# Mutating a minibinder against RNA 2',3'-cyclic phosphodiesterase

The target is RNA 2',3'-cyclic phosphodiesterase from Micromonosporaceae.

Target sequence: MRLFVAIYPPDDVRKDLWQRLGPGRQGLTAIEKWHVTLAFLGEVSEECRPALEEALARVTVPRGRELRLRGGGDFGGRVIWAGVEGELGDLNEAVRAAARGVGVSPDGRPYTPHLTVSYASDDAVRQALDGYAGPSWTLGEIALVRVEPDGAYTTLRTW

Starting binder: SLADKLYERFVAKGGNVLDPRKFYKALFDAYEEVLKESGQPGKEPTKEQLKQAAKEVLEIYRNYDPEIPTAAILKNFLQALDEIMQ

Structure prediction before any mutation:
């Protein structure tokens, strides 16, 4: 199974971004899939899943922390994302440590909190994100998510 | 590598992996440019070359965003490729 751990901004936060990018704009990622990744876990066996879930259940989530989508960026000019204001580095570290504790090898690259909106080099999307400041929300649940073969995301569990 | 040369040109041509026909158009045109630069002007990529090139481009995207559903994207690309290159 290809798994990741993520935060899903509330519907009103995602809708604000969708309005900013221009409703009906073609070639964006689907709004129902919009999320902020905490850790990509890679390939995880069904056998390992119960231990992984138990370890994630022990992560202290700093609930109530204020978050906001702010500005934009890209990876390699090709993956365009909205930035995240608010501290997530400690939670990213805690989730990665929990995964390593059960023999899962999460992505170890430096953490850049983001919400991917496009896989195309699109100056209009970049310009729409320039100076963007979305509504704030408070950190609540984290989700364990599976990438399905058909491209859907399935939430396996939340905490 | 060939994949890196294709990827650079693919992006410059407005390639969008979520739009199968834009994916095809940009990949085809990128491949033609690479063939021209390698001393094969006027040669077009084969269907099999485009299938392999699409897989390699998607692996580059996967390195940037490991959550990308490459299997589903490739399936949609291959369907469009079969329709276009009948």
């Amino acid at each position: 199974m290809r798994l990741f751990v993520a935060i899903y901004p509330p519907d009103d936060v995602r809708k604000d971004l969708w309005q900013r990018l221009g409703p009906g704009r073609q070639g964006l990622t689907a709004i129902e899939k919009w999320h902020v990744t905490l850790a990509f876990l890679g390939e995880v066996s069904e056998e390992c899943r119960p231990a992984l879930e138990e370890a994630l259940a022990r992560v202290t989530v700093p609930r109530g922390r204020e978050l906001r989508l702010r500005g934009g960026g890209d990876f390699g000019g090709r993956v365009i994302w909205a930035g995240v204001e608010g501290e997530l580095g400690d939670l990213n570290e805690a989730v990665r440590a929990a995964a390593r504790g059960v023999g899962v090898s999460p992505d170890g690259r430096p953490y850049t909190p983001h919400l991917t909106v496009s896989y195309a080099s699109d100056d209009a999307v970049r310009q729409a994100l320039d100076g963007y400041a979305g509504p704030s929300w408070t950190l609540g649940e984290i989700a364990l998510v599976r990438v399905e073969p058909d491209g859907a995301y399935t939430t396996l569990r939340t905490w | 590598s060939l994949a890196d040369k294709l990827y650079e040109r693919f992006v410059a041509k407005g390639g969008n992996v979520l739009d199968p026909r834009k994916f095809y158009k940009a990949l085809f045109d990128a491949y033609e440019e690479v063939l021209k630069e390698s001393g094969q002007p006027g040669k077009e990529p084969t269907k099999e070359q485009l299938k392999q090139a699409a897989k390699e481009v998607l692996e580059i995207y996967r390195n940037y965003d490991p959550e990308i559903p490459t299997a589903a994207i490739l399936k949609n690309f291959l369907q469009a490729l079969d329709e276009i290159m009948q």

Every structure and binding effect described here is computed rather than measured.

## Step 1: Y24F/R62E

Is predicted binding better after Y24F/R62E, or not? It's worse, so the starting design remains the incumbent. Binder Tyr24, in helix 2, has no lasting target contact, while Arg62, in helix 3, sits near the target's Arg2. Glutamate might seem a better neighbour for that positive charge, yet the variant cannot be placed reliably on the target. Either mutation could be responsible.

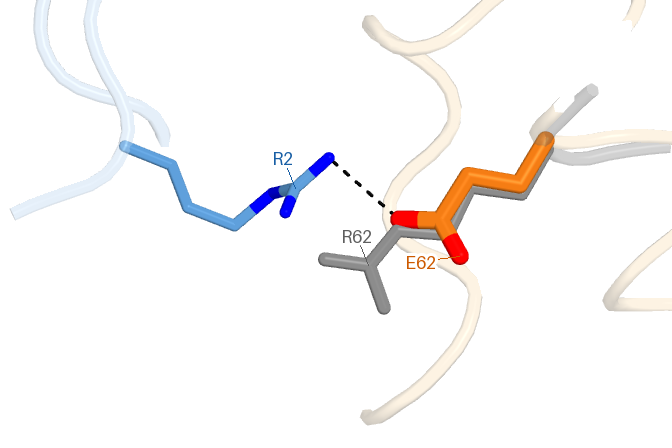
R62E, with the old side chain in gray, the new one in orange and target Arg2 in blue. These views use one predicted model apiece and draw its polar contacts as dashes; only those that persist from model to model count as bonds in the text.

## Step 2: R62L/E67D

Imagine the incumbent with R62L/E67D: how would its affinity compare? It is predicted to be far lower. Leucine removes the charge at binder position 62. Aspartate shortens the binder's loop residue Glu67, which lies against target Phe4, His35, Thr37 and Phe40 and hydrogen-bonds to His35 and Thr37. No convincing complex emerges. Lost reach may contribute, but this pair cannot separate the causes.

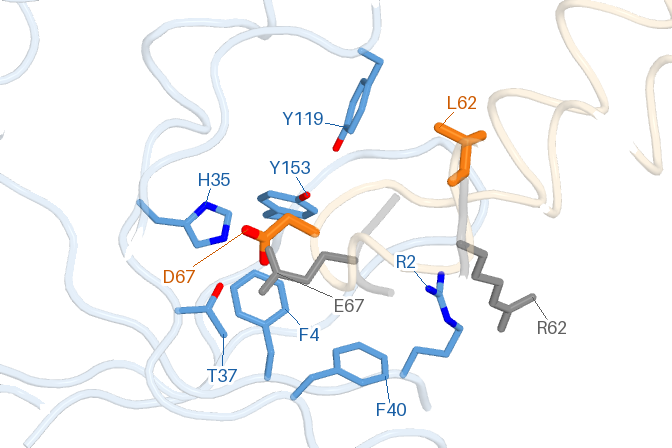
R62L/E67D laid onto the earlier design's pose, near target Arg2, Phe4, His35, Thr37 and Phe40.

## Step 3: L74Y

What affinity change is expected for L74Y? None to speak of, and the mutation is not kept. Neither leucine nor tyrosine at this helix 4 position holds a contact with the target, which probably explains the indifference. Elsewhere, binder Asn16 gains a hydrogen bond to the backbone of target Gly27, without evident benefit.

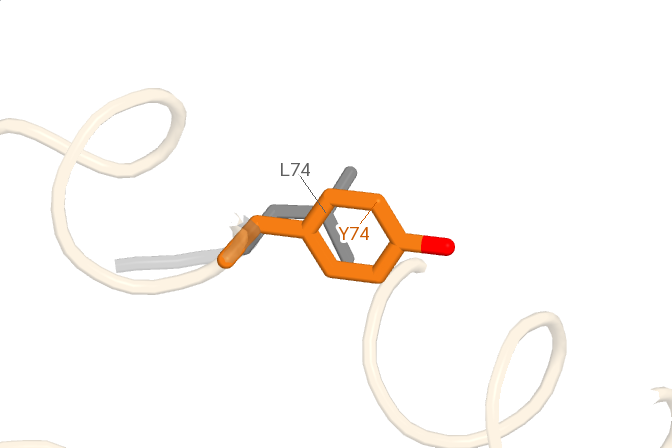
L74Y, with no target residue close enough to be drawn.

## Step 4: N63F/I68L

Does N63F/I68L bind more tightly than the incumbent? Yes, it is predicted to, and it becomes the new incumbent. Binder position 63, in helix 3, keeps its backbone hydrogen bond to target Arg109. In the adjoining loop, Leu68 does what isoleucine did, bonding through its backbone to target Arg2 and resting against target Tyr119.

Binder Asn16 also gains the bond to target Gly27, while binder Glu67 stops packing against target His35. These contacts don't explain the gain, and neither mutation can take the credit alone.

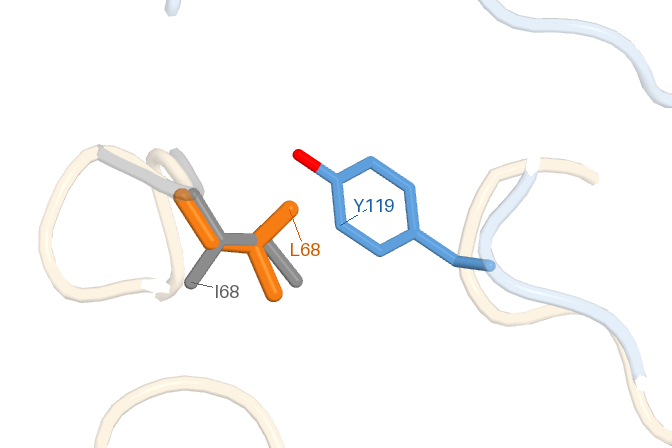
I68L beside target Tyr119.

## Step 5: A53G/E67S

What does A53G/E67S do to binding? It impairs predicted binding, and the pair is dropped. Binder Ser67 still meets target Phe4 and Phe40, but lacks glutamate's hydrogen bonds to His35 and Thr37 and its packing against Thr37. Binder position 53 makes no stable target contact either way, though glycine could loosen helix 3. Meanwhile, binder Phe63 settles against target Arg109, and binder Asn16 loses its bond to target Gly27.

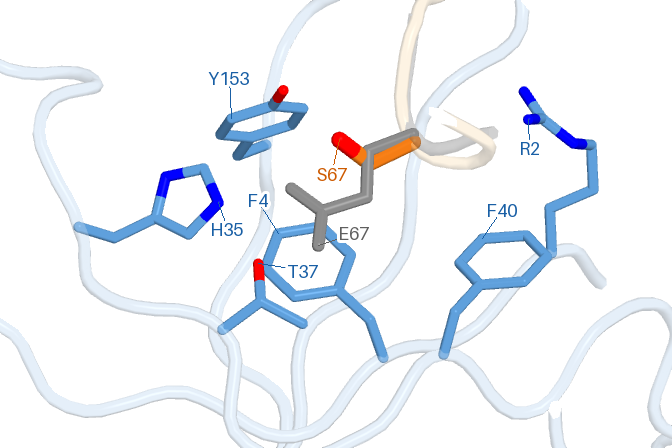
E67S among target Phe4, His35, Thr37 and Phe40.

## Step 6: N16H/L68K

Is binding better after N16H/L68K? No, it is predicted to be far worse. In the incumbent, loop residue Asn16 contacts target Gly27 and Ala120, and Leu68 leans on target Tyr119. Histidine changes the shape of the first contact, and lysine brings a charge to the second. Either could be disruptive, but the variant has no dependable bound arrangement to inspect.

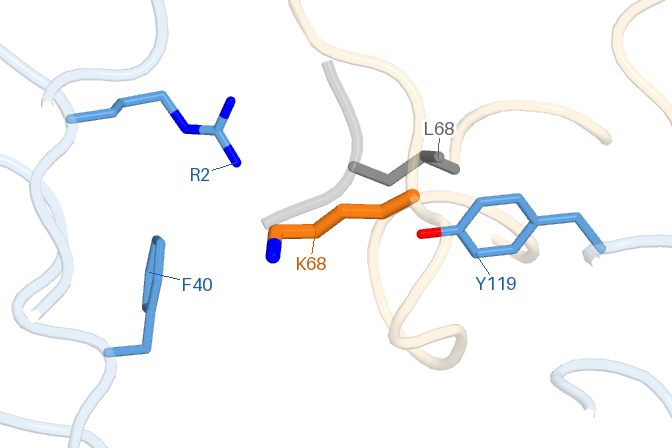
L68K laid onto the earlier design's pose, with target Arg2, Phe40 and Tyr119.

## Step 7: E67S

Suppose the binder differs from the incumbent only by E67S: how does its affinity compare? The computed affinity is lower. Serine stays against target Phe4 and Phe40 and finds a hydrogen bond to target Tyr153, but gives up glutamate's hold on His35 and Thr37. The mutation is therefore harmful even without A53G, probably because a short, neutral side chain cannot serve those polar partners.

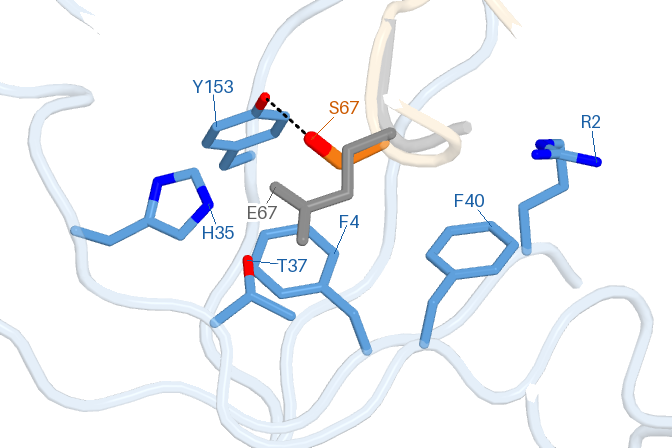
E67S with target Phe4, His35, Thr37, Phe40 and Tyr153.

## Step 8: D65W

What is the expected affinity change for D65W? A large decrease. The binder's loop residue Asp65 nestles against target Tyr119 and hydrogen-bonds to it. Tryptophan replaces a compact carboxylate with a bulky ring system, and the binder's placement becomes uncertain. Crowding and loss of that bond are both plausible causes.

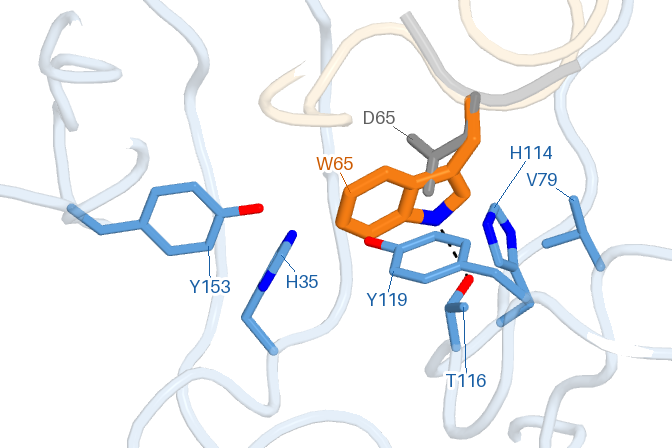
D65W near target His35, Val79, Thr116 and Tyr119.

## Step 9: E67D

Does the E67D variant hold the target more tightly than the incumbent does? No, less tightly, according to the prediction. Binder Asp67 keeps the negative charge, the hydrogen bonds to target His35 and Thr37, and contact with target Phe4 and Phe40, but loses the packing against Thr37. Taken with the serine result, this suggests that glutamate's length matters and that charge alone is not enough.

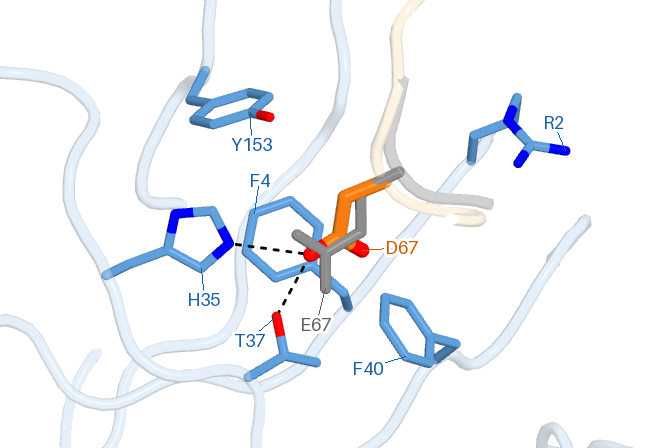
E67D among target Phe4, His35, Thr37 and Phe40.

## Step 10: P66A

How does binding fare with P66A? Modelled binding is impaired. Alanine preserves this binder loop position's backbone hydrogen bond to target Arg2 and its contact with target Phe40, so the contacts offer no explanation. Proline restricts backbone motion and may hold the loop in a shape that suits the target.

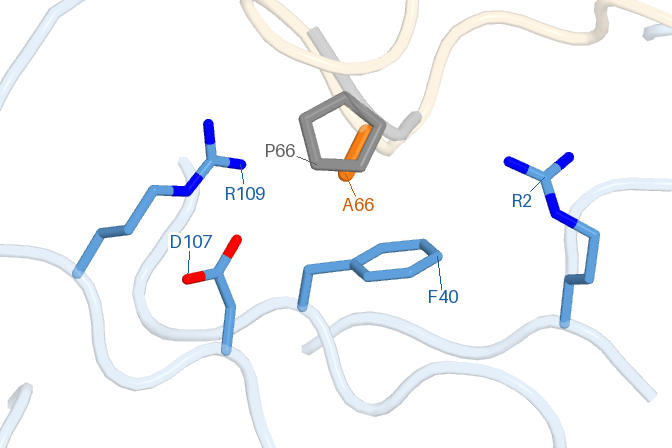
P66A beside target Arg2, Phe40, Asp107 and Arg109.

## Step 11: L68P

Does L68P make binding better, or not? The prediction is much worse, with no trustworthy fit to the target. Binder Leu68 offers its side chain to target Tyr119 and its backbone to target Arg2. Proline has less reach and constrains the backbone, so it could disturb both roles.

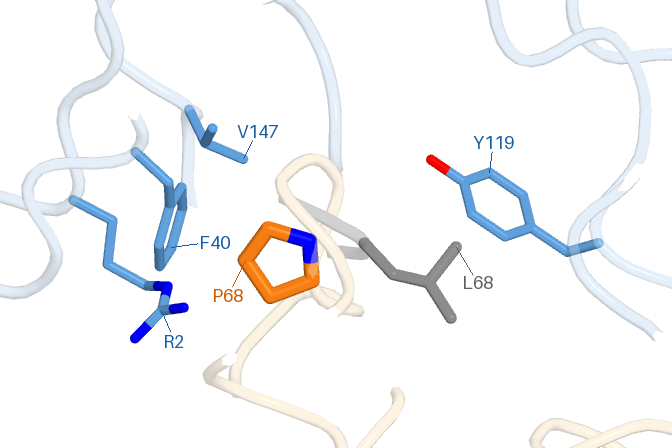
L68P with target Arg2, Phe40, Tyr119 and Val147.

## Step 12: Y61R

Picture the incumbent with only Y61R changed: where would its affinity stand? Far lower, as computed. Binder Tyr61, in helix 3, lies against target Arg78 and Tyr119 and hydrogen-bonds to the latter's backbone. Arginine removes the aromatic ring and would bring a positive charge near Arg78. That mismatch is a reasonable guess, though the variant yields no reliable complex to confirm it.

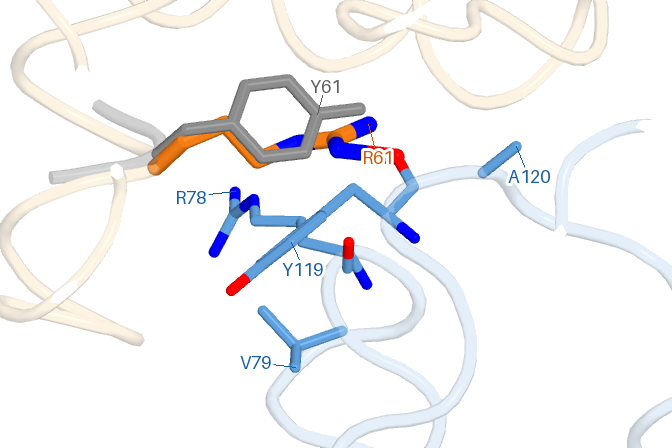
Y61R near target Arg78, Val79, Tyr119 and Ala120.

## Step 13: Y61R/L68Y

What should Y61R/L68Y do to affinity? A steep drop is predicted, so the N63F/I68L design remains the incumbent. Both mutations alter binder residues that rest against target Tyr119, and no clear binding mode is found. Y61R is already very damaging alone. Tyrosine at 68 fails to rescue it, but its own effect is unknown.

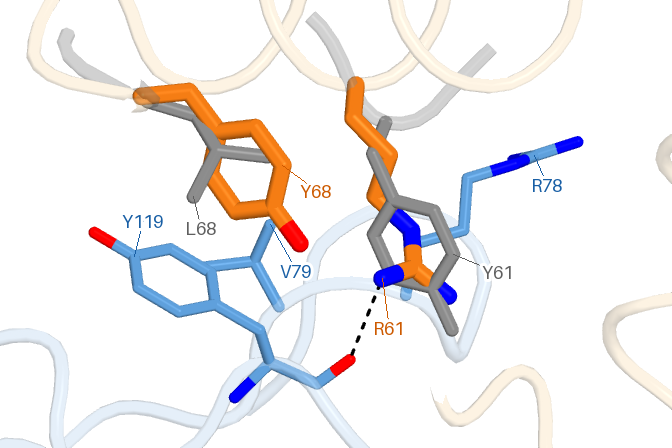
Y61R/L68Y with target Arg78, Val79 and Tyr119.

## Step 14: Y7A

Does Y7A bind more tightly than the incumbent? Yes, far more tightly in the prediction, and it takes over as incumbent. Binder Tyr7, in helix 1, presses against target Arg78 and hydrogen-bonds to it, whereas alanine only grazes it. Binder Tyr61 also loses its bond to the backbone of target Tyr119.

Lost contacts don't explain an improvement. One possibility is that removing the bulky ring lets Arg78 settle more comfortably against the rest of the binder.

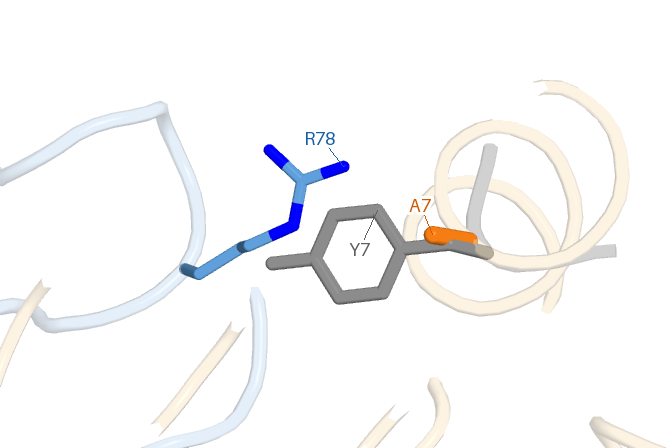
Y7A beside target Arg78.

## Step 15: L18Y/R62N

What is the binding outcome of L18Y/R62N? Predicted binding is impaired, and the incumbent stays. The binder's loop residue Leu18 touches target Thr29 and Tyr119, while tyrosine keeps only Tyr119. Binder Asn62 removes the like charge near target Arg2 but hardly reaches that residue, and binder Asn16 loses its bond to target Gly27. The losses may outweigh any relief of repulsion, though neither mutation is tested alone.

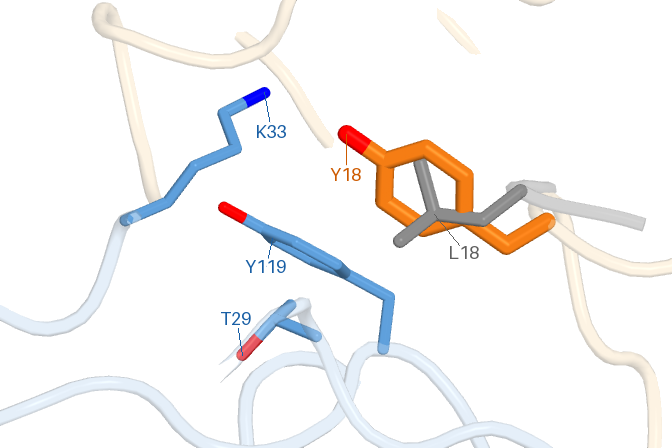
L18Y near target Thr29, Lys33 and Tyr119.

## The resulting design: Y7A/N63F/I68L

The best design carries N63F/I68L from step 4 and Y7A from step 14. It is predicted to bind far better than the start, with a confidently modelled interface.

Final sequence: SLADKLAERFVAKGGNVLDPRKFYKALFDAYEEVLKESGQPGKEPTKEQLKQAAKEVLEIYRFYDPELPTAAILKNFLQALDEIMQ

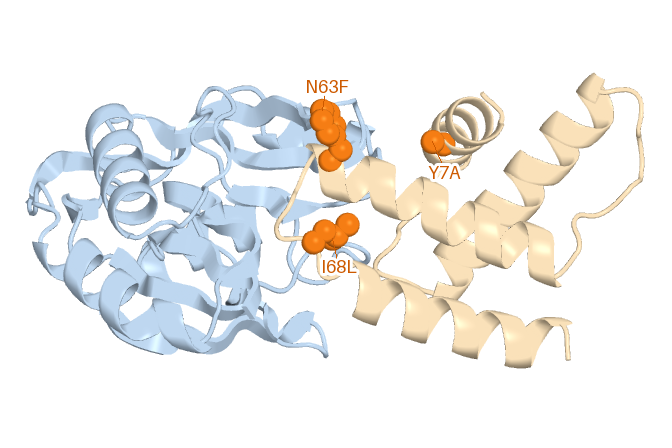
The whole final complex, with the target in pale blue, the binder in pale orange and the side chains changed by Y7A/N63F/I68L as orange spheres.

## What this target wants from a binder

The predictions favor a closely fitted binder loop at positions 65 to 68. Compact Asp65 bonds to target Tyr119, and rigid Pro66 meets target Phe40. Glu67 supplies a long acidic side chain for target His35 and Thr37. Leu68 gives target Tyr119 a nonpolar partner while its backbone bonds to target Arg2. Its advantage over isoleucine appears only in a pairing with binder Phe63, so the two are best kept together.

Around target Arg78, the predictions favor aromatic Tyr61 and a small residue at binder position 7. In the final design, binder Val11, Ile60 and Tyr64 also lie against that arginine, while binder Val17 and Leu18 help surround target Tyr119.

The changes to avoid in the binder are arginine at 61, tryptophan at 65, alanine at 66, shorter side chains at 67 and proline at 68. Binder Arg62 remains an open question: its charge looks unfavorable beside target Arg2, yet every variant replacing it is predicted to bind worse, always with a second mutation that could be the cause.